A minibinder against prefoldin subunit 2

The target is eukaryotic prefoldin subunit 2: MAAQQVSVKKQQELQTQYTNYKDTLQQVARKIGDVEQEAEEHKLVLETLEPLPGDRKCFRLINGVLVERTVKDVVPALKTNAEGLRKVLEDLVKQYKTKEDDFEKWKKRNNVQVVQS

The starting design is a 93-residue minibinder: SRSFESILEAHLARESSPEIRAFLEAALRRARRAARGDGFGVFDADGVLEQIDSLSRDEAERFGRVLVELFSSSPEPAARAFAEEILDRVRSR

Structure prediction before any mutation:
């Protein structure tokens, strides 16, 4: 009973840690996908707006409110935001790789046998 | 009900025009991201008017109703003035 309880406890702890690694990697991958989609949308909007005259009227959505702006006001703000997204993406990719490396080390240390497909 | 997102969702639920749906879907993505602080929502004013001109009469009336509702809900006078411009453009079709 005592030896069986220790074995069951260890197996449960390993399973919890395995699930936590997988969930974290999936969460970061979802964030990467979201940021990539937003960056692509910024690129498409910039391609539409950049050839237009700077004094052309547009409306920005700020906190649920449409606010009048011009292309010359909006294009620099869009570029700044797109650069911010690039930096966030770079950081998320680093987080993913670090966690992935930690996961591989954890699997090796604990002799975790996973059938790879 | 009166949020930018809820207006778009209500109209998208009953709109069948591919061109109008494409606009509403893009606008909804921008609004959802802006509401989370993650996105940058922007609309080309002349581009919206050009789109109204390119639609059939029935589509232009439906599209115009959505746009008027969106822009007239803004507290900014310039947005409400643009809603009047939209109405005038649809009526001149």
């Amino acid at each position: 009973m005592a030896a069986q309880q220790v074995s069951v406890k260890k197996q449960q702890e390993l399973q919890t840690q395995y699930t936590n690694y997988k969930d974290t990697l999936q969460q970061v991958a979802r964030k990467i996908g979201d940021v990539e989609q937003e960056a692509e949308e910024h690129k498409l909007v910039l391609e539409t707006l950049e050839p237009l005259p700077g004094d052309r009227k547009c409306f920005r959505l700020i906190n649920g409110v449409l606010v009048e702006r011009t292309v010359k006001d909006v294009v620099p703000a869009l570029k700044t935001n797109a650069e911010g997204l690039r930096k966030v993406l770079e950081d998320l990719v680093k987080q993913y790789k670090t966690k992935e490396d930690d996961f591989e080390k954890w699997k090796k240390r604990n002799n975790v046998q996973v059938v790879q497909s | 009900s009166r949020s930018f997102e809820s207006i778009l969702e209500a109209h998208l639920a009953r709109e069948s025009s591919p061109e109008i749906r494409a606009f509403l879907e893009a606008a909804l993505r921008r609004a959802r991201r802006a509401a989370r602080g993650d996105g940058f929502g922007v609309f080309d004013a002349d581009g919206v008017l050009e789109q109204i001109d390119s639609l059939s009469r029935d589509e232009a009336e439906r599209f115009g109703r959505v746009l008027v509702e969106l822009f007239s809900s803004s507290p900014e006078p310039a947005a409400r003035a643009f809603a009047e411009e939209i109405l005038d453009r649809v009526r001149s079709r």

The structures are models, so every effect on binding described here is a prediction rather than a measurement.

The binder lies along a target strand, its Gly41, Phe43 and Ala45 forming backbone hydrogen bonds with target Leu61, Phe59 and Lys57. Binder Phe4, Phe71, Ala79 and Phe82 cover a nonpolar patch formed by target Phe59, Leu61 and Leu66. Binder Phe40 reaches toward the target's helices, and Asp44, Asp46 and Glu50 form salt bridges with target Arg56. Each step makes replacements in the incumbent, the best design so far.

1. The first step changes binder Ala34 to Val and Glu76 to Arg. The alanine grazes target Leu61, and the glutamate rests on Val67. The variant is predicted to be the stronger binder and becomes the incumbent. Val34 packs against Leu61, while Arg76 keeps its contact and adds a salt bridge to target Glu68, though the Glu50 bridge disappears. Fuller packing or better charge pairing could explain the gain.

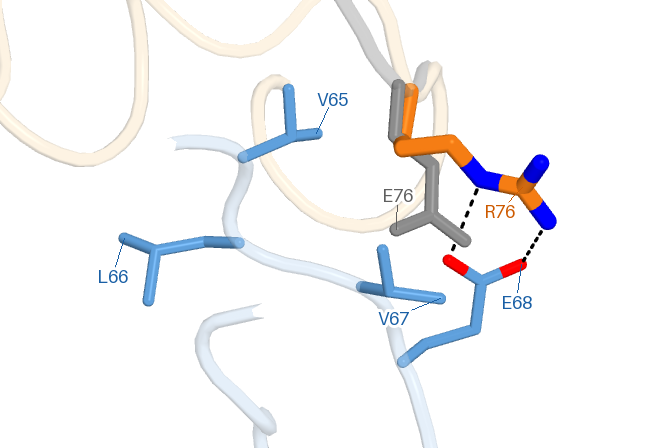
Glu76 to Arg beside target Val67 and Glu68, with the old side chain gray, the new one orange and target residues blue. In every panel, a dashed line is a polar contact in that particular model; the description keeps to bonds found in a majority of the models.

2. The replacements are Phe40 to Val and Arg76 to Glu. The ring spans target His42, Arg60, Val74, Ala77, Leu78 and Asn81; the arginine pairs with Glu68. The combination is computed to be unfavorable for binding and is dropped. Val40 covers a smaller patch, at target His42, Val45 and Leu78, and Glu76 forfeits the salt bridge. Either change could be responsible.

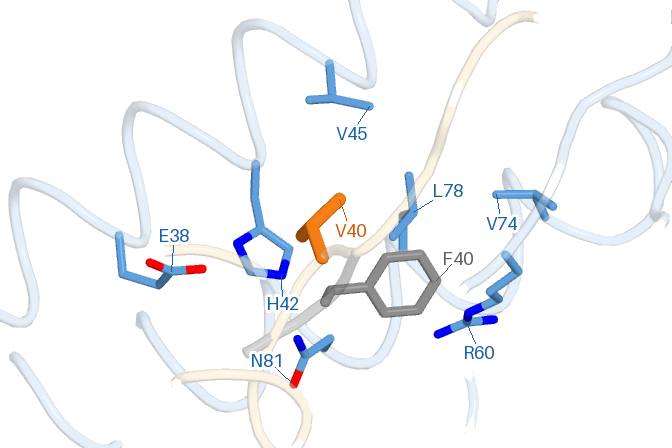
Phe40 to Val among target His42, Val45, Arg60 and Leu78.

3. Val42 to Ile and Phe43 to His alter the binder's strand, where the valine touches target Cys58 and Val74, and the phenylalanine pairs with Phe59 and packs on Leu66. Set against the incumbent, the variant's predicted binding is far inferior, and it is discarded. No reliable binding arrangement emerges. Crowding at 42 or polarity at 43 may disturb the strand pairing.

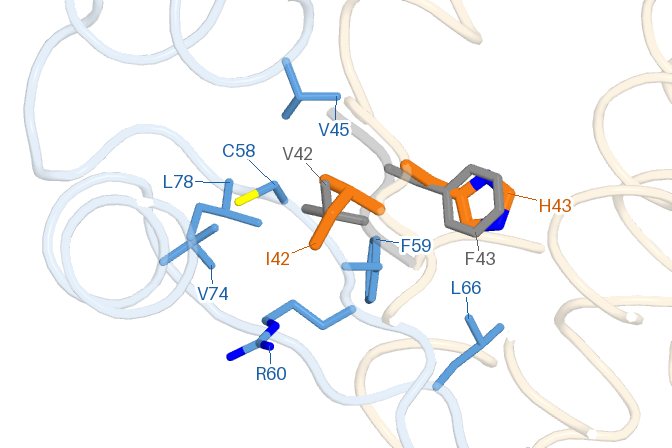
Val42 to Ile and Phe43 to His near target Cys58, Phe59, Leu66 and Val74.

4. This variant combines Arg76 to Asp, at the bridge to target Glu68, with Phe82 to Arg, where the ring lies on target Phe59. It is predicted to be much the weaker binder and is set aside. Asp76 makes only a hydrogen bond to the Glu68 backbone. Arg82 still touches Phe59, but binder Ala79 no longer does. Losing the bridge and putting charge on a nonpolar patch may both be costly.

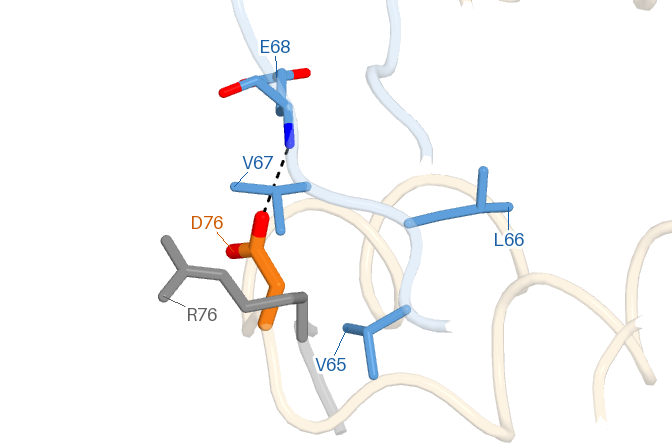
Arg76 to Asp beside target Val67 and Glu68.

5. Next come Phe4 to His and Val34 to Leu. Both old residues touch target Leu61, and Phe4 also meets Leu66. The pair is predicted to be neutral for binding, so the incumbent stays. The new side chains keep the same partners, which suggests some latitude at these positions.

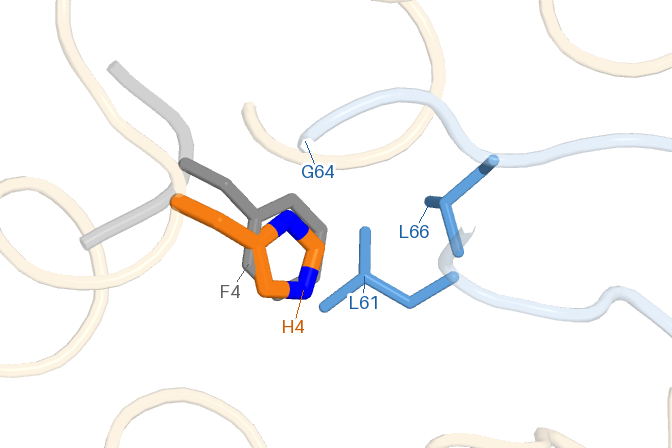
Phe4 to His beside target Leu61 and Leu66.

6. Gly41 to Ala and Phe43 to Val change residues whose backbones bond to target Leu61 and Phe59; the ring also touches Leu66. Modelled binding is indistinguishable from the incumbent's, and neither is kept. Both backbone bonds survive. Ala41 gains packing on Leu61 while Val43 loses Leu66, so the effects may cancel.

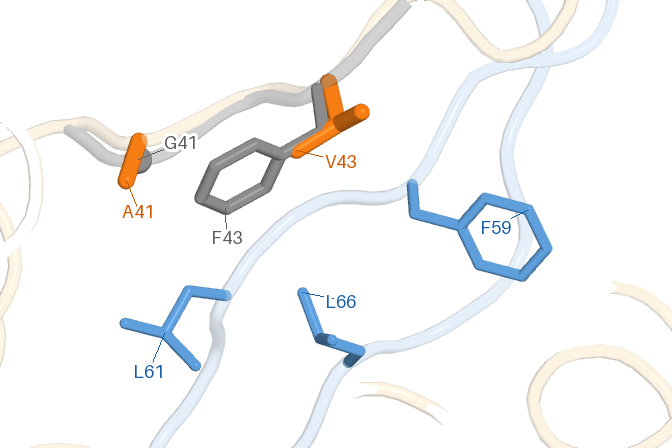
Gly41 to Ala and Phe43 to Val near target Phe59, Leu61 and Leu66.

7. The replacements are Asp46 to Trp and Ala79 to Glu. The aspartate pairs with target Arg56, and the alanine sits against Phe59. The variant is expected to bind far more weakly and is dropped. It has no dependable modelled position on the target. A carboxylate forced against Phe59 is a plausible cause, as is a bulky ring beside Arg56.

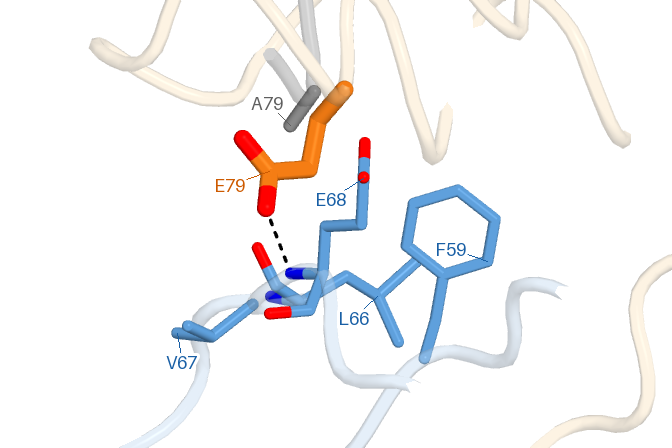
Ala79 to Glu near target Phe59, Leu66 and Glu68.

8. Gly41 to Leu accompanies Asp46 to Glu. The glycine offers target Leu61 only its backbone, and the aspartate forms a salt bridge with Arg56. The pair is predicted to be favorable for binding, and both are carried forward. Leu41 keeps the hydrogen bond and packs on Leu61, while Glu46 touches Arg56 without a bridge in this model. The added nonpolar contact is the likelier benefit, though it is not tested alone.

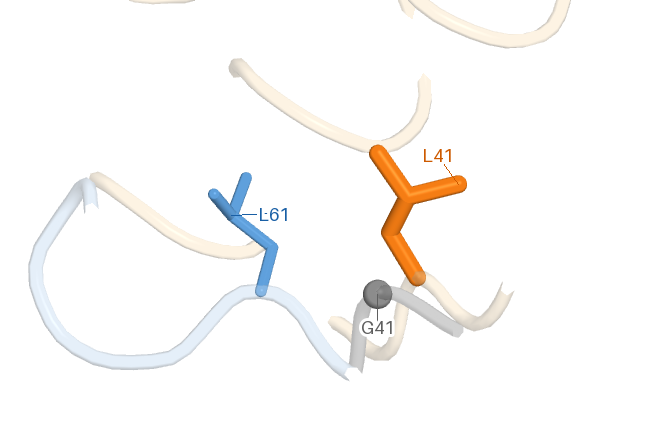
Gly41 to Leu beside target Leu61.

9. Asp44 to Pro and Phe71 to Ile change a salt-bridge partner of target Arg56 and a ring covering Phe59 and Leu66. Computed binding is far inferior to the incumbent's, and the variant is rejected. Its placement is too uncertain to assign contacts. Proline lacks both the charge and a backbone NH and suits strands poorly; isoleucine may also underfill the ring's space.

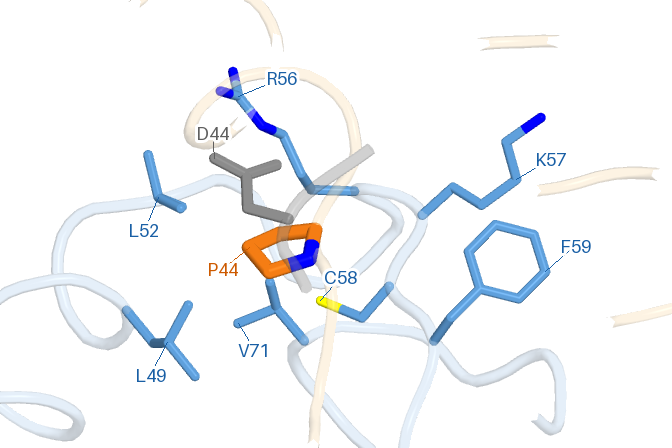
Asp44 to Pro, overlaid on the incumbent's pose, near target Arg56, Lys57 and Cys58.

10. This step pairs Ala31 to Leu with Phe40 to Val. The alanine scarcely reaches target Leu61, while the ring spreads from His42 to Asn81. The variant is predicted to be the stronger binder and becomes the incumbent. Leu31 packs on Leu61, which binder Val34 leaves. Val40 meets target Glu41, His42, Val45 and Leu78, and binder Arg30 and Val42 also reach Val45. The interface appears to repack, and in hindsight the loss in step 2 may owe more to Glu76 than to Val40.

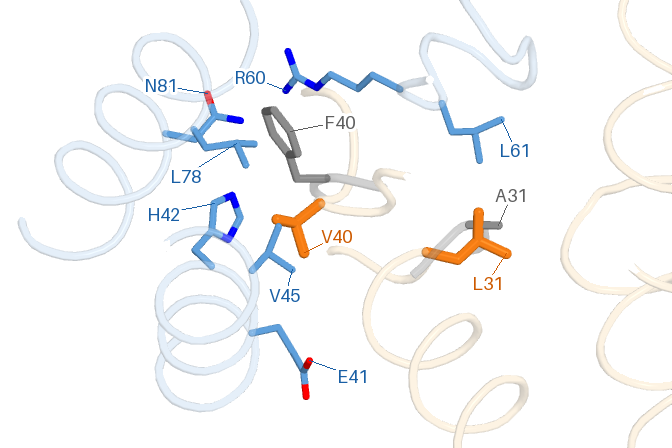
Ala31 to Leu and Phe40 to Val near target His42, Val45, Leu61 and Leu78.

11. The replacements are Arg33 to Tyr and Ala78 to Ile. The arginine now only brushes target Glu38, and the alanine rests on Glu68. Together they are computed to be neutral for binding and are not retained. Tyr33 remains peripheral, and Ile78 adds contact with target Phe59. Perhaps that ring is already adequately covered.

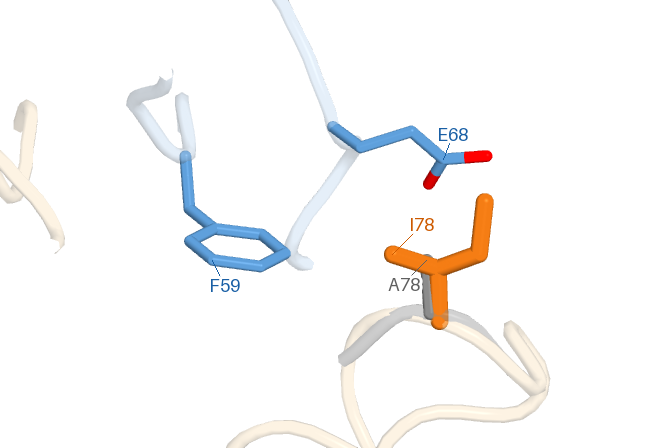
Ala78 to Ile beside target Phe59 and Glu68.

12. Val42 to Tyr comes with Asp44 to Trp. The valine nestles among target Val45, Cys58, Arg60 and Val74, and the aspartate pairs with Arg56. Predicted binding is far inferior, and the incumbent stands. Tyr42 loses Cys58 and Arg60 but reaches Leu78, while Trp44 trades the salt bridge for packing on target Thr48, Leu49, Leu52 and Cys58. The extra bulk seems to unsettle the fit, since binder Arg30 loses its packing against the target helix.

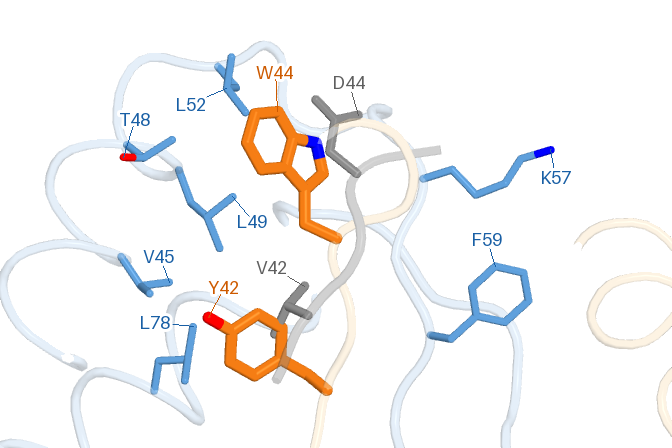
Val42 to Tyr and Asp44 to Trp near target Val45, Thr48, Leu49 and Leu52.

13. Phe43 to Gln and Phe71 to Leu replace rings that both touch target Leu66, with Phe43 also bonded to the Phe59 backbone. The variant is modelled as much the weaker binder and is discarded. Leu71 keeps its contacts, but Gln43 loses the backbone bond and the packing, and the Arg76 bridge disappears. With steps 3 and 6, this suggests that position 43 needs a nonpolar residue, though not necessarily a ring.

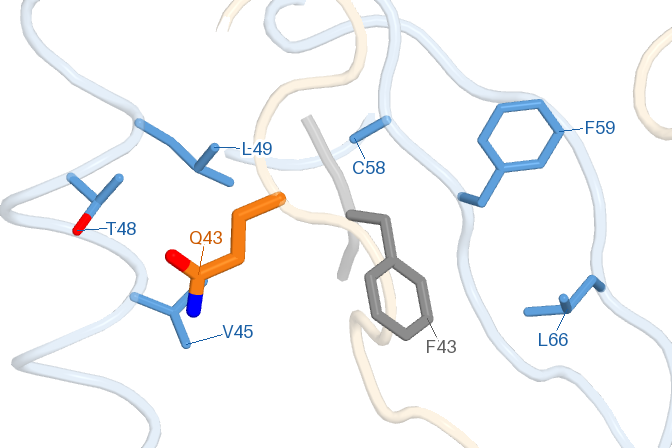
Phe43 to Gln near target Cys58, Phe59 and Leu66.

14. Next are Leu70 to Glu and Phe82 to Trp. The leucine is at the fringe of target Leu66, and the phenylalanine lies on Phe59. The pair is predicted to be unfavorable for binding and is dropped. The new residues keep those relationships, but contacts shift elsewhere, with binder Phe4 leaving target Leu61. The larger ring or the new charge may disturb the binder's own packing.

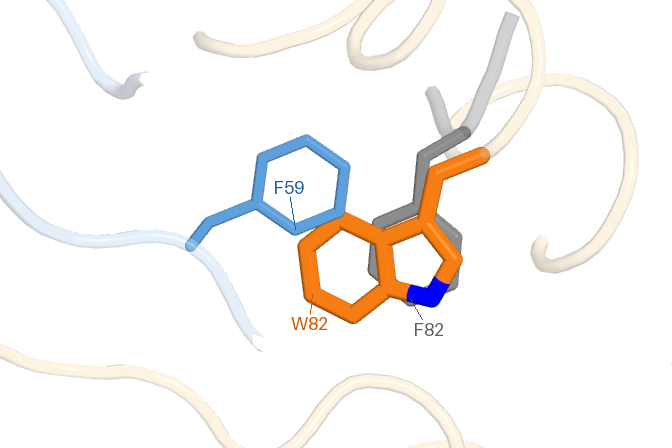
Phe82 to Trp beside target Phe59.

15. Glu46 to Gln and Glu50 to His remove acids near target Arg56, which Glu46 bridges in the current model and Glu50 hardly touches. Expected binding is indistinguishable from that of the incumbent, which stays. Gln46 hydrogen-bonds to Arg56, and His50 makes no lasting contact. These charges appear dispensable while binder Asp44 remains.

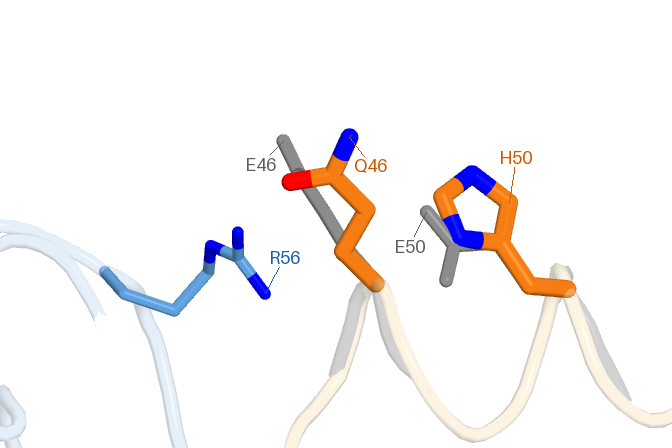
Glu46 to Gln and Glu50 to His near target Arg56.

16. This variant carries Arg29 to His and Phe82 to Tyr. The arginine forms a salt bridge with target Glu41, and the ring packs on Phe59. It is predicted to be the weaker binder and is set aside. Tyr82 keeps its contact, but His29 offers only a hydrogen bond, and binder Arg30 and Val40 lose their packing on Glu41. A looser hold on that helix is a likely cost, though the added hydroxyl may contribute.

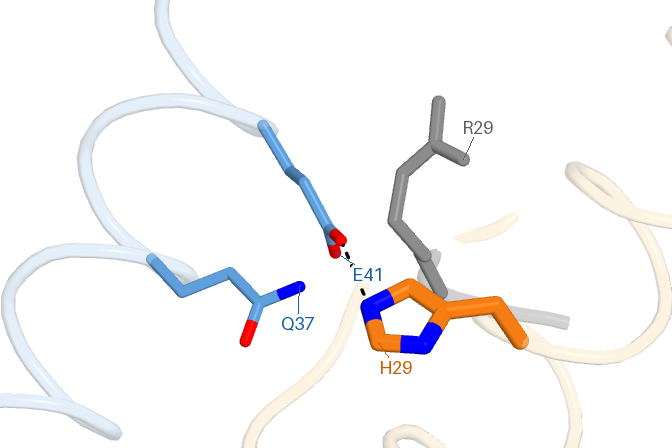
Arg29 to His beside target Gln37 and Glu41.

17. Val34 to Ala and Asp38 to Gly trim a binder loop. The valine now touches target Val35, and the aspartate skims Arg60 through Asn63, along with Asn81. The pair is computed to be neutral for binding and is not adopted. Both new residues make only glancing contact, so the old side chains probably contribute little at this stage.

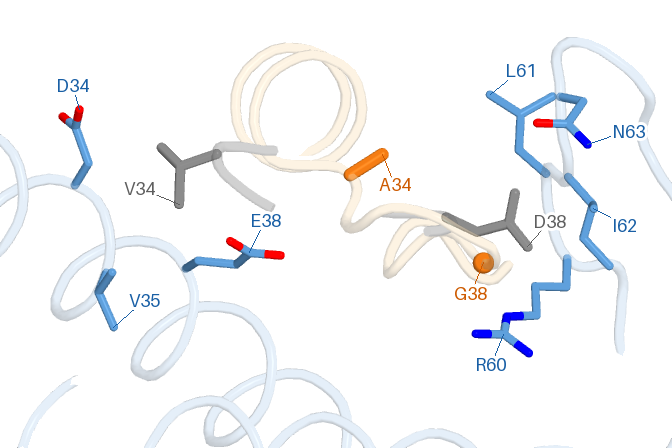
Val34 to Ala and Asp38 to Gly near target Val35, Glu38 and Arg60.

18. The replacements are Val40 to Gly and Asp44 to Asn. The valine packs on target Glu41, His42, Val45 and Leu78, and the aspartate pairs with Arg56. Against the incumbent, predicted binding is far inferior, and the variant is rejected. Gly40 holds no stable contact, Asn44 touches target Leu49 without the bridge, and binder Arg30 lets go of Glu41 and Val45. Lost packing and lost charge may both matter.

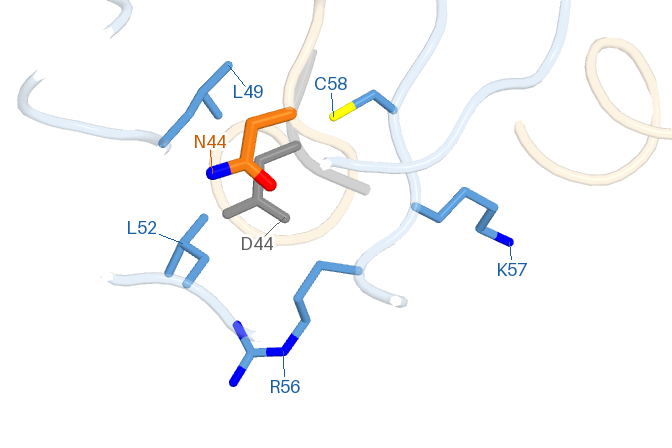
Asp44 to Asn near target Leu49 and Arg56.

The best design is the one from step 10, carrying Ala31 to Leu, Ala34 to Val, Phe40 to Val, Gly41 to Leu, Asp46 to Glu and Glu76 to Arg. Its interface is modelled with confidence, and it is predicted to bind far better than the starting design.

Its sequence is: SRSFESILEAHLARESSPEIRAFLEAALRRLRRVARGDGVLVFDAEGVLEQIDSLSRDEAERFGRVLVELFSSSPRPAARAFAEEILDRVRSR

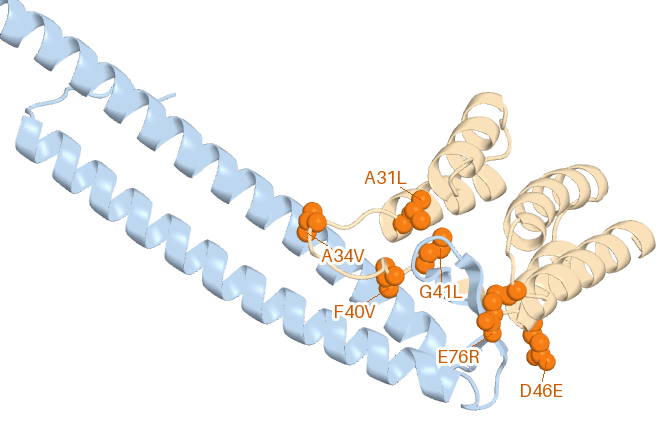
The final complex, with the target pale blue, the binder pale orange and side chains that differ from the start as orange spheres.

The predictions favor a binder that pairs its backbone at positions 41, 43 and 45 with the target strand from Lys57 to Leu61 and surrounds that pairing with nonpolar side chains. Leucines at binder 31 and 41 cover target Leu61. Valines at 40 and 42 fit around target Val45, and Phe43, Phe71, Ala79 and Phe82 cover the patch at target Phe59 and Leu66. Complementary charges line the edges: binder Asp44 for target Arg56, Arg76 for Glu68, and Arg29 and Arg30 for Glu41. Binder positions 4, 33, 34, 38, 50 and 78 appear tolerant, and 46 accepts a neutral amide.

Because replacements come in pairs, individual blame remains an inference. The models nevertheless argue against losing the acid at binder 44, placing an acid at 76, enlarging 42, stripping 40 to glycine, making 43 polar, putting charge against target Phe59, or exchanging the phenylalanines at 71 and 82.